# Reshaping a nanobody against phosphoribosyl-ATP pyrophosphatase

The target was phosphoribosyl-ATP pyrophosphatase, a histidine biosynthesis enzyme, from Gammaproteobacteria.

Target sequence: MSNVLKQLETILQQRKQEDSTSSYVASLYDKGLDTILKKIGEEATETVIAAKSGDKEQIIYETADLWFHSLVLLAQQDLSAEDVLNELERRFGLSGLDEKASRTK

Starting nanobody: QVQLVESGGGLVQAGGSLRLSCAASRRLFRHYEIAWFRQAPGKEREFVAKIFWSVDTITYGDSVKGRFTISRDKGKNTVYLQMDSLKPEDTAVYYCAARDGRILVGFSDDYAYWGQGTQVTVSS

In silico complex, binder last:
């Protein structure tokens, strides 16, 4: 996991204890799960729009926004980027035989 | 790249009202904290009001609470400051400022983008 993801996750966890007016993230936690989920949907839509327009800089921006708000969701649910990376790692490099063995346990 | 343009300033008598506007690109406001500041001659810049664009959380400075109202129009990508019951003490240049709520490290308290300012003069 890159140093950037670890730093971001640490700060997002810290913002859970902050007053809702002190930062955008603190205000998201204060508004609650439905607001965070709405942001994820909006950023996913913006990613689609950016890709359809062919604007590569905008694709990067909107993808980063989608990742950012997904990390806010994970933090809000007491999950981590490491949990997601572990799931992706399980898929990376698994063969058909390894994957079958994994599922039968 | 990101431009903030204030408008709506002017001369008004004490007790009167003005509405300031801050226009920016649509991309800027989605994740941004937008704030109004003011600066009178010889004084430090003073926080007036702020709004988190997408979640509508609002804060006012003590000197304007109850008299000023911040709002936004998502369709126009614009933040407004409605100033009522104006006093001569409200005379200042009013600035719109924005910072990205996704900037999390270091001294990111500073606002990255500032408008040119609009003069508000309240005569007694």
């Amino acid at each position: 996991m890159s140093n950037v993801l670890k730093q971001l996750e640490t700060i997002l966890q810290q913002r859970k204890q902050e007053d809702s007016t002190s930062s955008y993230v603190a205000s998201l936690y204060d508004k609650g799960l439905d607001t965070i989920l709405k942001k994820i949907g909006e950023e996913a839509t913006e990613t689609v729009i950016a890709a359809k327009s062919g604007d590569k800089e905008q694709i990067i921006y909107e993808t980063a926004d989608l990742w950012f708000h997904s990390l806010v969701l994970l933090a809000q649910q007491d999950l981590s980027a490491e949990d997601v990376l572990n799931e992706l790692e399980r898929r990376f490099g698994l063969s058909g035989l390894d994957e079958k063995a994994s599922r039968t346990k | 790249q990101v431009q903030l343009v204030e408008s709506g300033g002017g001369l008004v008598q004490a007790g009167g009202s003005l509405r300031l506007s801050c226009a920016a690109s649509r991309r800027l406001f989605r994740h941004y904290e937008i704030a109004w500041f003011r600066q009178a001659p010889g004084k430090e810049r003073e926080f007036v009001a702020k709004i988190f664009w997408s979640v509508d959380t609002i804060t006012y400075g003590d000197s304007v609470k109850g008299r000023f109202t911040i709002s936004r129009d998502k369709g126009k990508n614009t933040v407004y400051l409605q100033m009522d019951s104006l006093k001569p003490e409200d005379t200042a240049v009013y600035y719109c400022a924005a910072r990205d709520g996704r900037i999390l490290v270091g001294f990111s308290d500073d606002y990255a983008y500032w408008g040119q300012g609009t003069q508000v003069t309240v005569s007694s």

The starting design sat on a mostly helical surface (numbering runs sequentially along each chain, without an antibody scheme). In CDR1, R30 formed salt bridges with target E43, E62 and D65. CDR2 lay along target T21 to K31 and reached K39. In CDR3, R102 paired with target D65, while L104 and V105 rested against target I11. All structures and binding outcomes here are predictions from computed models, not measurements.

1. Against the starting design, V55T raised predicted affinity. This CDR2 valine had packed against target L28 and K31. Threonine, nearly the same shape, kept both contacts and added packing and a hydrogen bond with target S27, so its hydroxyl probably supplied the gain. This became the working design.

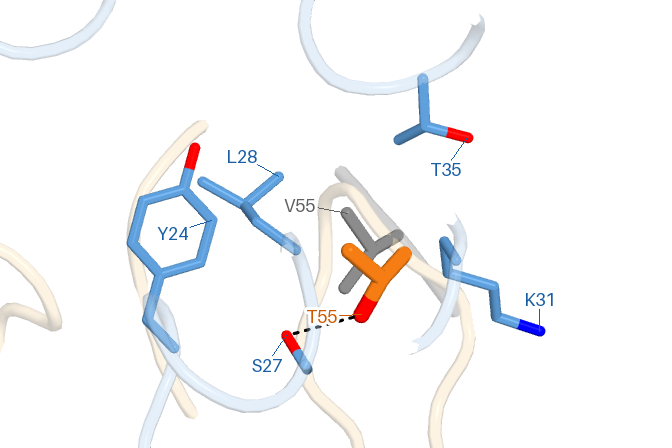
V55T beside target S27, L28 and K31, with the old side chain gray, the new one orange and target residues blue. Each close-up shows one of several predicted models, with close polar atoms joined by dashes; a bond that most other predictions lack is treated as absent in the text.

2. When V105L+F107P was introduced into CDR3, predicted binding improved. V105 had no steady contact in the working design, whereas the longer leucine reached target I11. Position 107 made no steady contact before or after. The hydrophobic contact is a plausible cause, though the swaps were not separated. Both were carried forward.

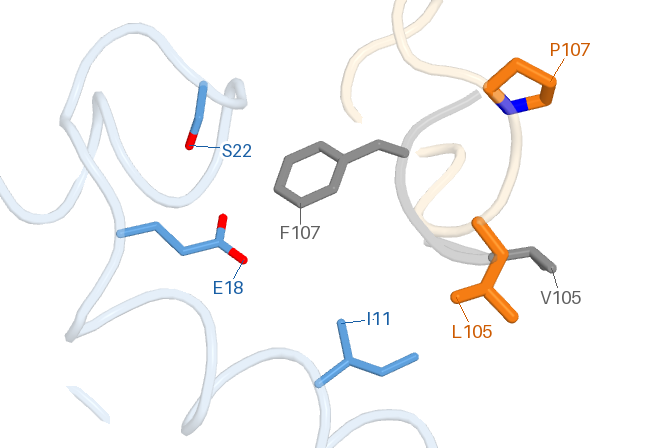
V105L+F107P with target I11, E18 and S22.

3. With S54L+D100G+R102K+L104N, the binder was expected to bind far less tightly. No reliable pose emerged, leaving the new contacts unknown. S54 had hydrogen-bonded to target K39, R102 had engaged target Y61, D65 and F68, and L104 had packed against target I11 and F68; D100 had no steady contact. Disturbing several footholds together may have been too much, and the variant was dropped.

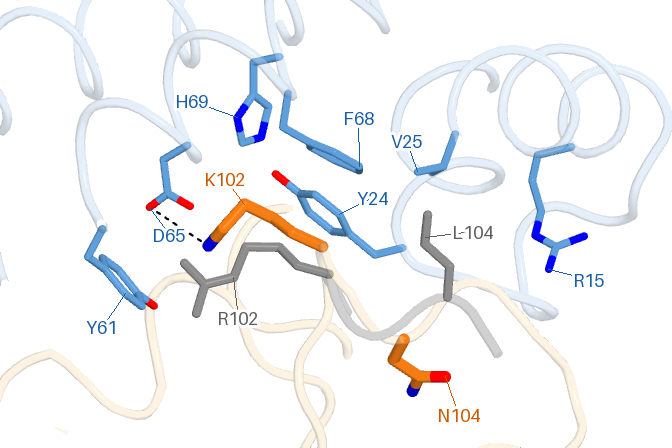
The R102K and L104N swaps near target R15, Y61, D65 and F68.

4. With the working design as the baseline, T55W lowered predicted affinity. Tryptophan still hydrogen-bonded to target S27 and extended its packing to target Y24 and T35, but the backbone hydrogen bond to target K31 disappeared. The large ring may have fitted awkwardly despite touching more of the surface. T55 stayed.

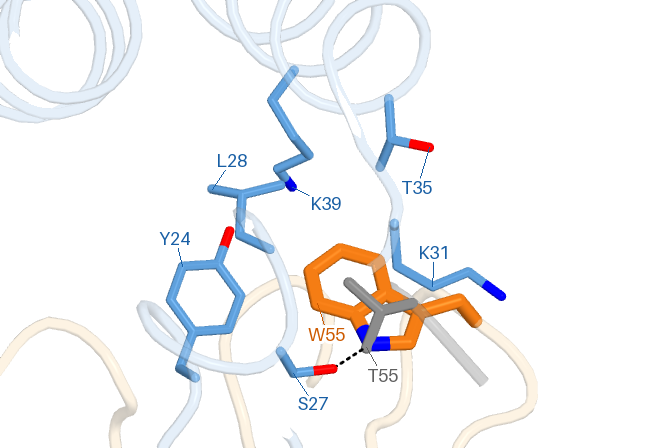
T55W among target Y24, S27, L28, K31 and T35.

5. Introducing R102K+L104F into CDR3 weakened predicted binding. Lysine kept the salt bridge to target D65 but lost the hydrogen bond to target Y61. Phenylalanine only grazed target R15, giving up leucine's backbone hydrogen bond there and its packing on target I11 and F68. The rigid ring seemed a poor fit, although either swap could have contributed. Neither was kept.

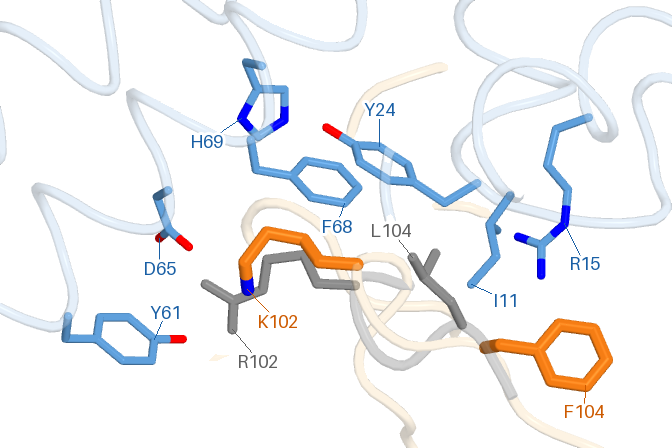
R102K+L104F with target I11, R15, Y61, D65 and F68.

6. With S54D, the binder was expected to bind more tightly. The CDR2 serine's hydrogen bond to target K39 became a salt bridge, and aspartate also packed against target Y24. The charge pairing apparently outweighed the nearby negative charge of target E42 and the loss of T55's backbone hydrogen bond to target K31. D54 joined the working design.

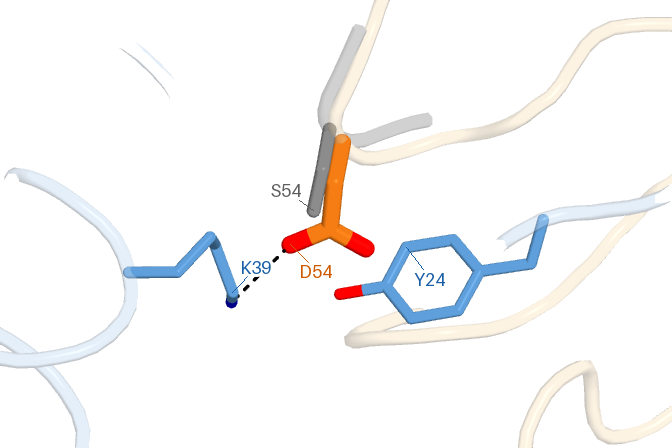
S54D beside target Y24 and K39.

7. Relative to the working design, K50D+F52M+D54Q+R102N sharply lowered predicted affinity, and the complex could not be modelled with confidence. The swaps removed the charges that paired with target K39 and D65, the lysine that bonded to the target's T21 backbone, and the ring that covered target T21, S23, Y24 and S27. No single loss could be blamed, and all four were discarded.

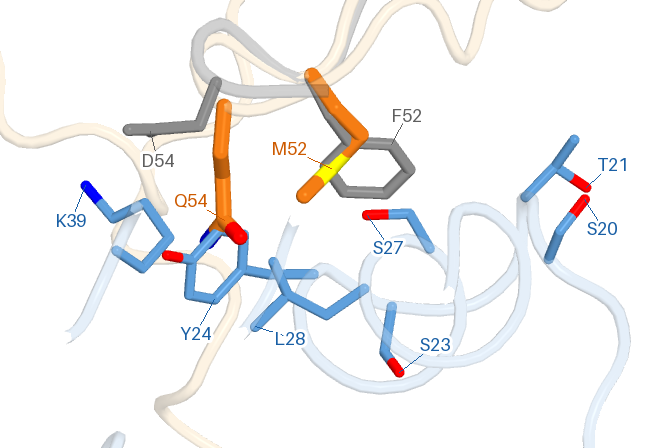
The F52M and D54Q swaps laid onto the earlier design's pose, near target T21, Y24, S27 and K39.

8. When R30S+G101A went in, predicted binding weakened. R30 had linked CDR1 to target E43, E62 and D65, while serine merely brushed target K39. In CDR3, alanine packed against target Y24, which glycine had hardly reached. Leaving the acidic cluster without its arginine probably cost more than that methyl group could repay. The pair was set aside.

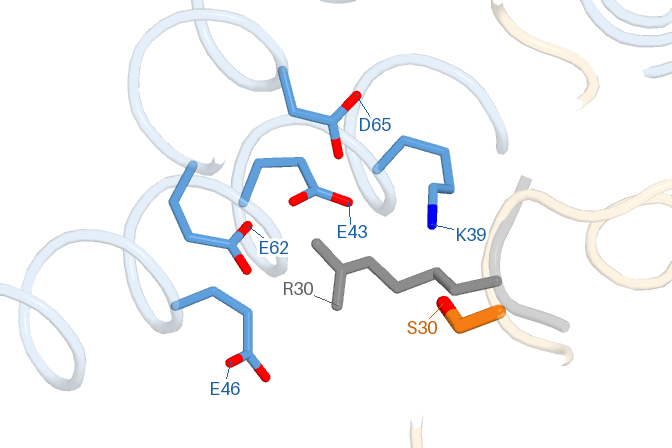
R30S with target K39, E43, E46, E62 and D65.

9. With F52I+T55V+T57V+L104Q, the binder was expected to bind much less tightly, and no dependable pose was found. CDR2 gave up its ring at 52 and two hydroxyls, including the one bonded to target S27. CDR3 put a polar amide where leucine had met target I11 and F68. These changes plausibly mismatched both patches, and none was retained.

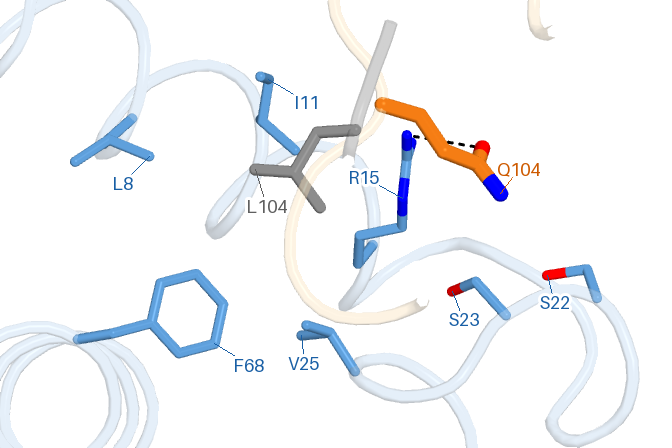
The L104Q swap near target L8, I11, R15 and F68.

10. Against the working design, D54G greatly lowered predicted affinity. Glycine made no steady contact, so the salt bridge to target K39 and the packing on target Y24 vanished. Binder H31 also lost its hydrogen bond to K39. This lone swap suggested that the side chain at 54 was an anchor, though added loop flexibility may also have hurt. D54 stayed.

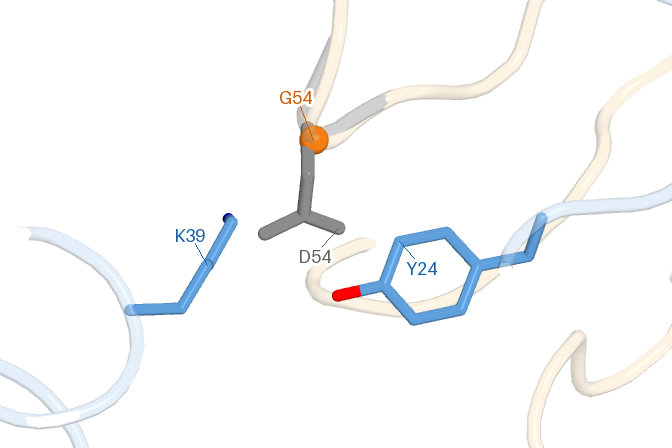
D54G beside target Y24 and K39.

11. Introducing D54E+T57R into CDR2 weakened predicted binding considerably. Glutamate formed salt bridges with target K38 and K39 but no longer packed on target Y24. Arginine paired with target D30, but left target T21 and brought its positive charge close to target K31. Lost packing and repulsion may have outweighed the extra salt bridges. Both swaps were dropped.

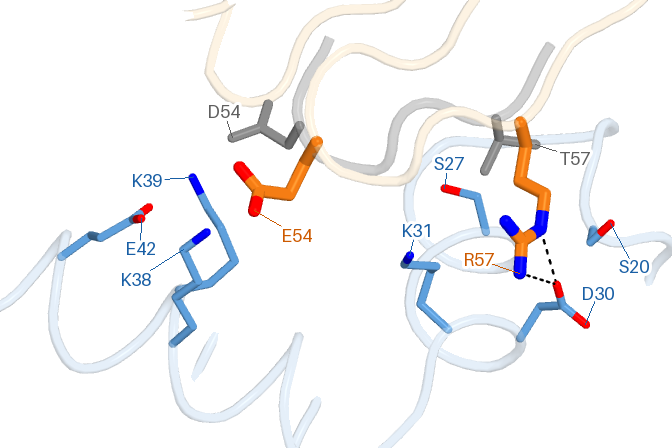
D54E+T57R with target S27, D30, K31, K38, K39 and E42.

12. With T55S+R102G+L104T+L105I, the binder was expected to bind far less tightly. The model settled on no trustworthy pose. Glycine could not replace R102's salt bridge to target D65, and the other swaps trimmed or reshaped side chains that had packed on target L28, I11 and F68. CDR3 probably lost much of its grip, and the working design stood.

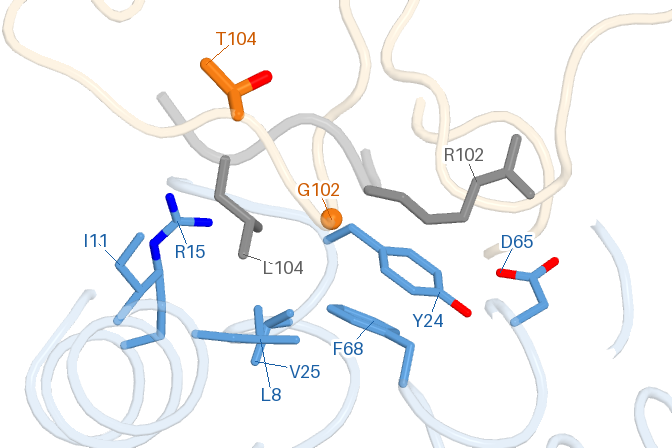
The R102G and L104T swaps near target I11, R15, D65 and F68.

13. Compared with the working design, I58L+R102K lowered predicted affinity. Position 58 in CDR2 only skimmed target T21 either way. Lysine preserved arginine's contacts with target D65 and F68 and added a hydrogen bond to target Y61, so the contacts did not explain the decline. Every variant with K102 had fared worse, but always alongside other swaps. Neither change was kept.

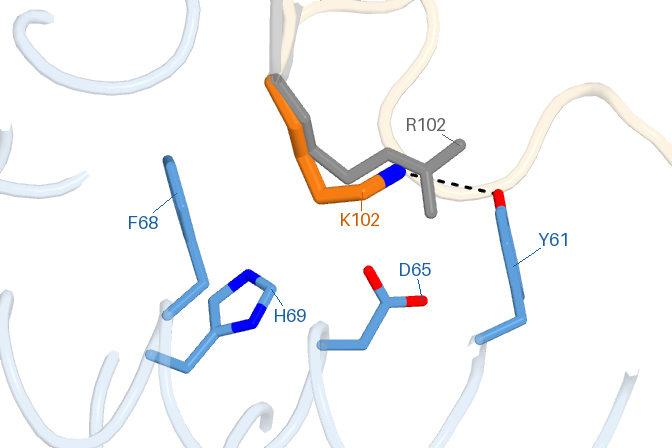
R102K with target Y61, D65, F68 and H69.

14. When L28P was introduced into the binder's CDR1, predicted binding stayed about the same. Neither leucine nor proline made steady contact with the target. Neighbouring R27 gained packing on target Y61, with no clear benefit. The position seemed tolerant, and the leucine remained.

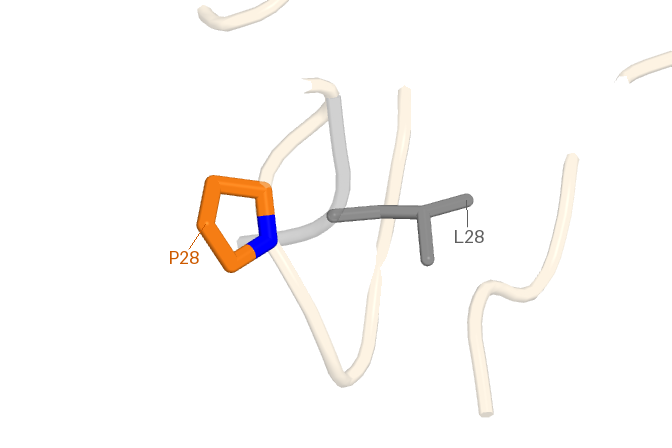
The binder's L28P swap, with no target residue close enough to draw.

15. With H31G+I34V+G101A+S108P, the binder was expected to bind more tightly. Glycine gave up the CDR1 histidine's packing on target Y24 and H69 and its hydrogen bonds to target K39 and E43. However, A101 and R102 now packed on Y24, and R30 gained a salt bridge to target E46. Positions 34 and 108 had no steady contact before or after. Removing histidine may have let its neighbours settle closer, but no swap could be credited alone. All four entered the working design.

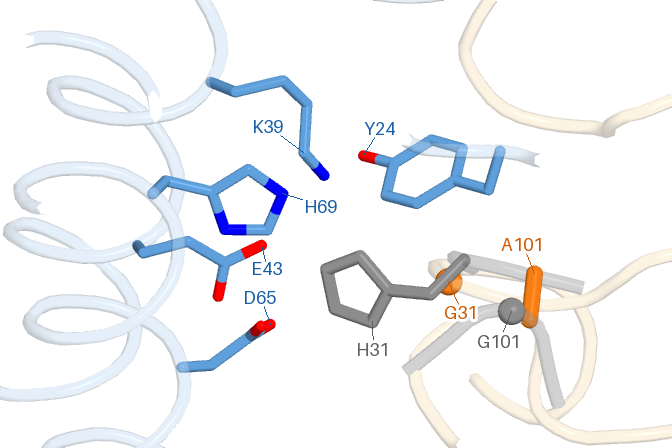
The H31G and G101A swaps near target Y24, K39, E43, D65 and H69.

16. With the working design as the baseline, I103L left predicted affinity essentially unchanged. Although it sat between two contacting CDR3 residues, position 103 made no steady contact with either side chain, which probably explains why the exchange mattered little. I103 was retained.

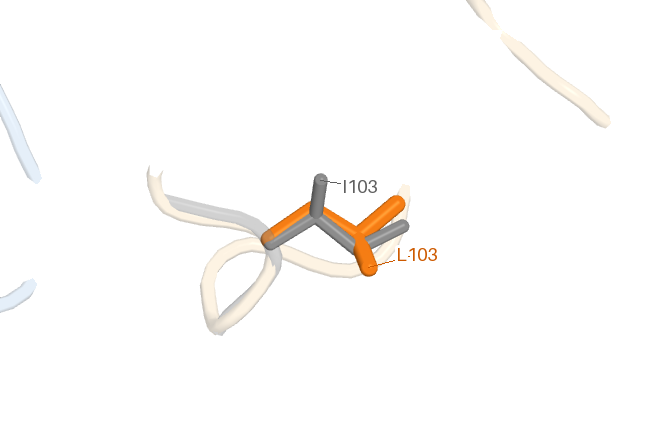
I103L, with no target residue near enough to show.

17. Introducing T55N greatly weakened predicted binding. Asparagine kept a hydrogen bond to target S27 and contacted target K31, but lost threonine's packing on target Y24, S27 and L28. Binder F52 also lost contact with target T21, and D54 with Y24. Together with the valine and tryptophan results, this suggested that the site needed both a hydrogen bond and a compact, branched shape. T55 stayed.

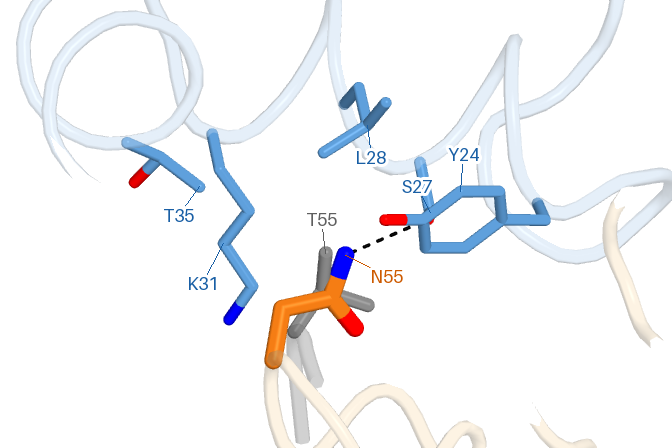
T55N among target Y24, S27, L28, K31 and T35.

18. With A101Y+L105G, the binder was expected to bind much less tightly. Tyrosine added packing on target F68 and H69 and a hydrogen bond to target D65, while glycine abandoned target I11. R102 lost its contact with target Y24, and R30 its salt bridge to target E46. Crowding at 101, lost packing at 105, or both could have been responsible. The pair was dropped.

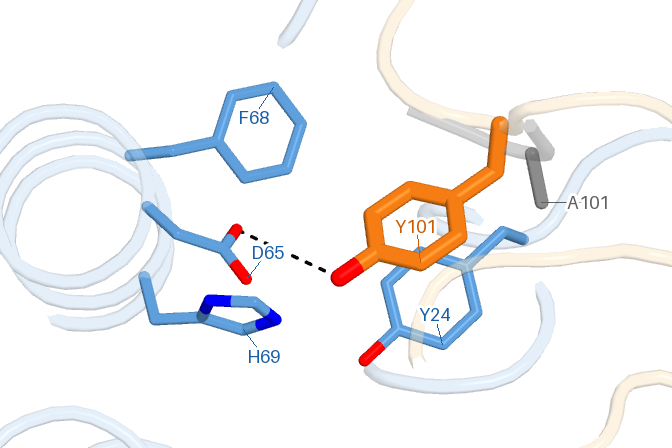
The A101Y swap with target Y24, D65, F68 and H69.

The best design overall was variant 15, carrying H31G+I34V+S54D+V55T+G101A+V105L+F107P+S108P. Its interface was modelled with confidence, and it was predicted to bind far better than the start.

Final sequence: QVQLVESGGGLVQAGGSLRLSCAASRRLFRGYEVAWFRQAPGKEREFVAKIFWDTDTITYGDSVKGRFTISRDKGKNTVYLQMDSLKPEDTAVYYCAARDARILLGPPDDYAYWGQGTQVTVSS

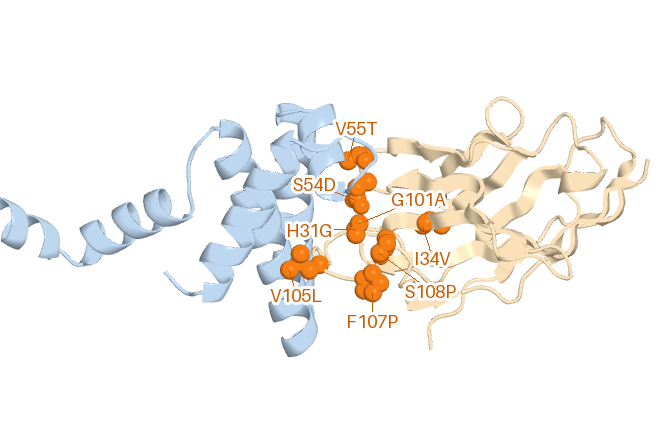
The final complex, with the target pale blue, the binder pale orange and side chains that differ from the start as orange spheres.

For this target, the predictions favored well-placed charges supported by close packing. The clearest evidence came from single swaps in CDR2: aspartate at 54 facing target K39, and threonine at 55 bonding to target S27 while packing on Y24, L28 and K31. Around them, K50, F52 and T57 held the target's stretch from T21 to S27.

Less directly, since these positions changed only in combinations, the predictions favored arginine at 30 for the target's acidic E43, E46, E62 and D65, and arginine at 102 for target D65 and F68. They also favored a small residue at 101 against target Y24, and leucines at 104 and 105 over target I11. They argued against glycine at 54, tryptophan or asparagine at 55, and replacing several anchoring residues at once. Extra contacts were no guarantee of better predicted binding when they came at the expense of the existing fit.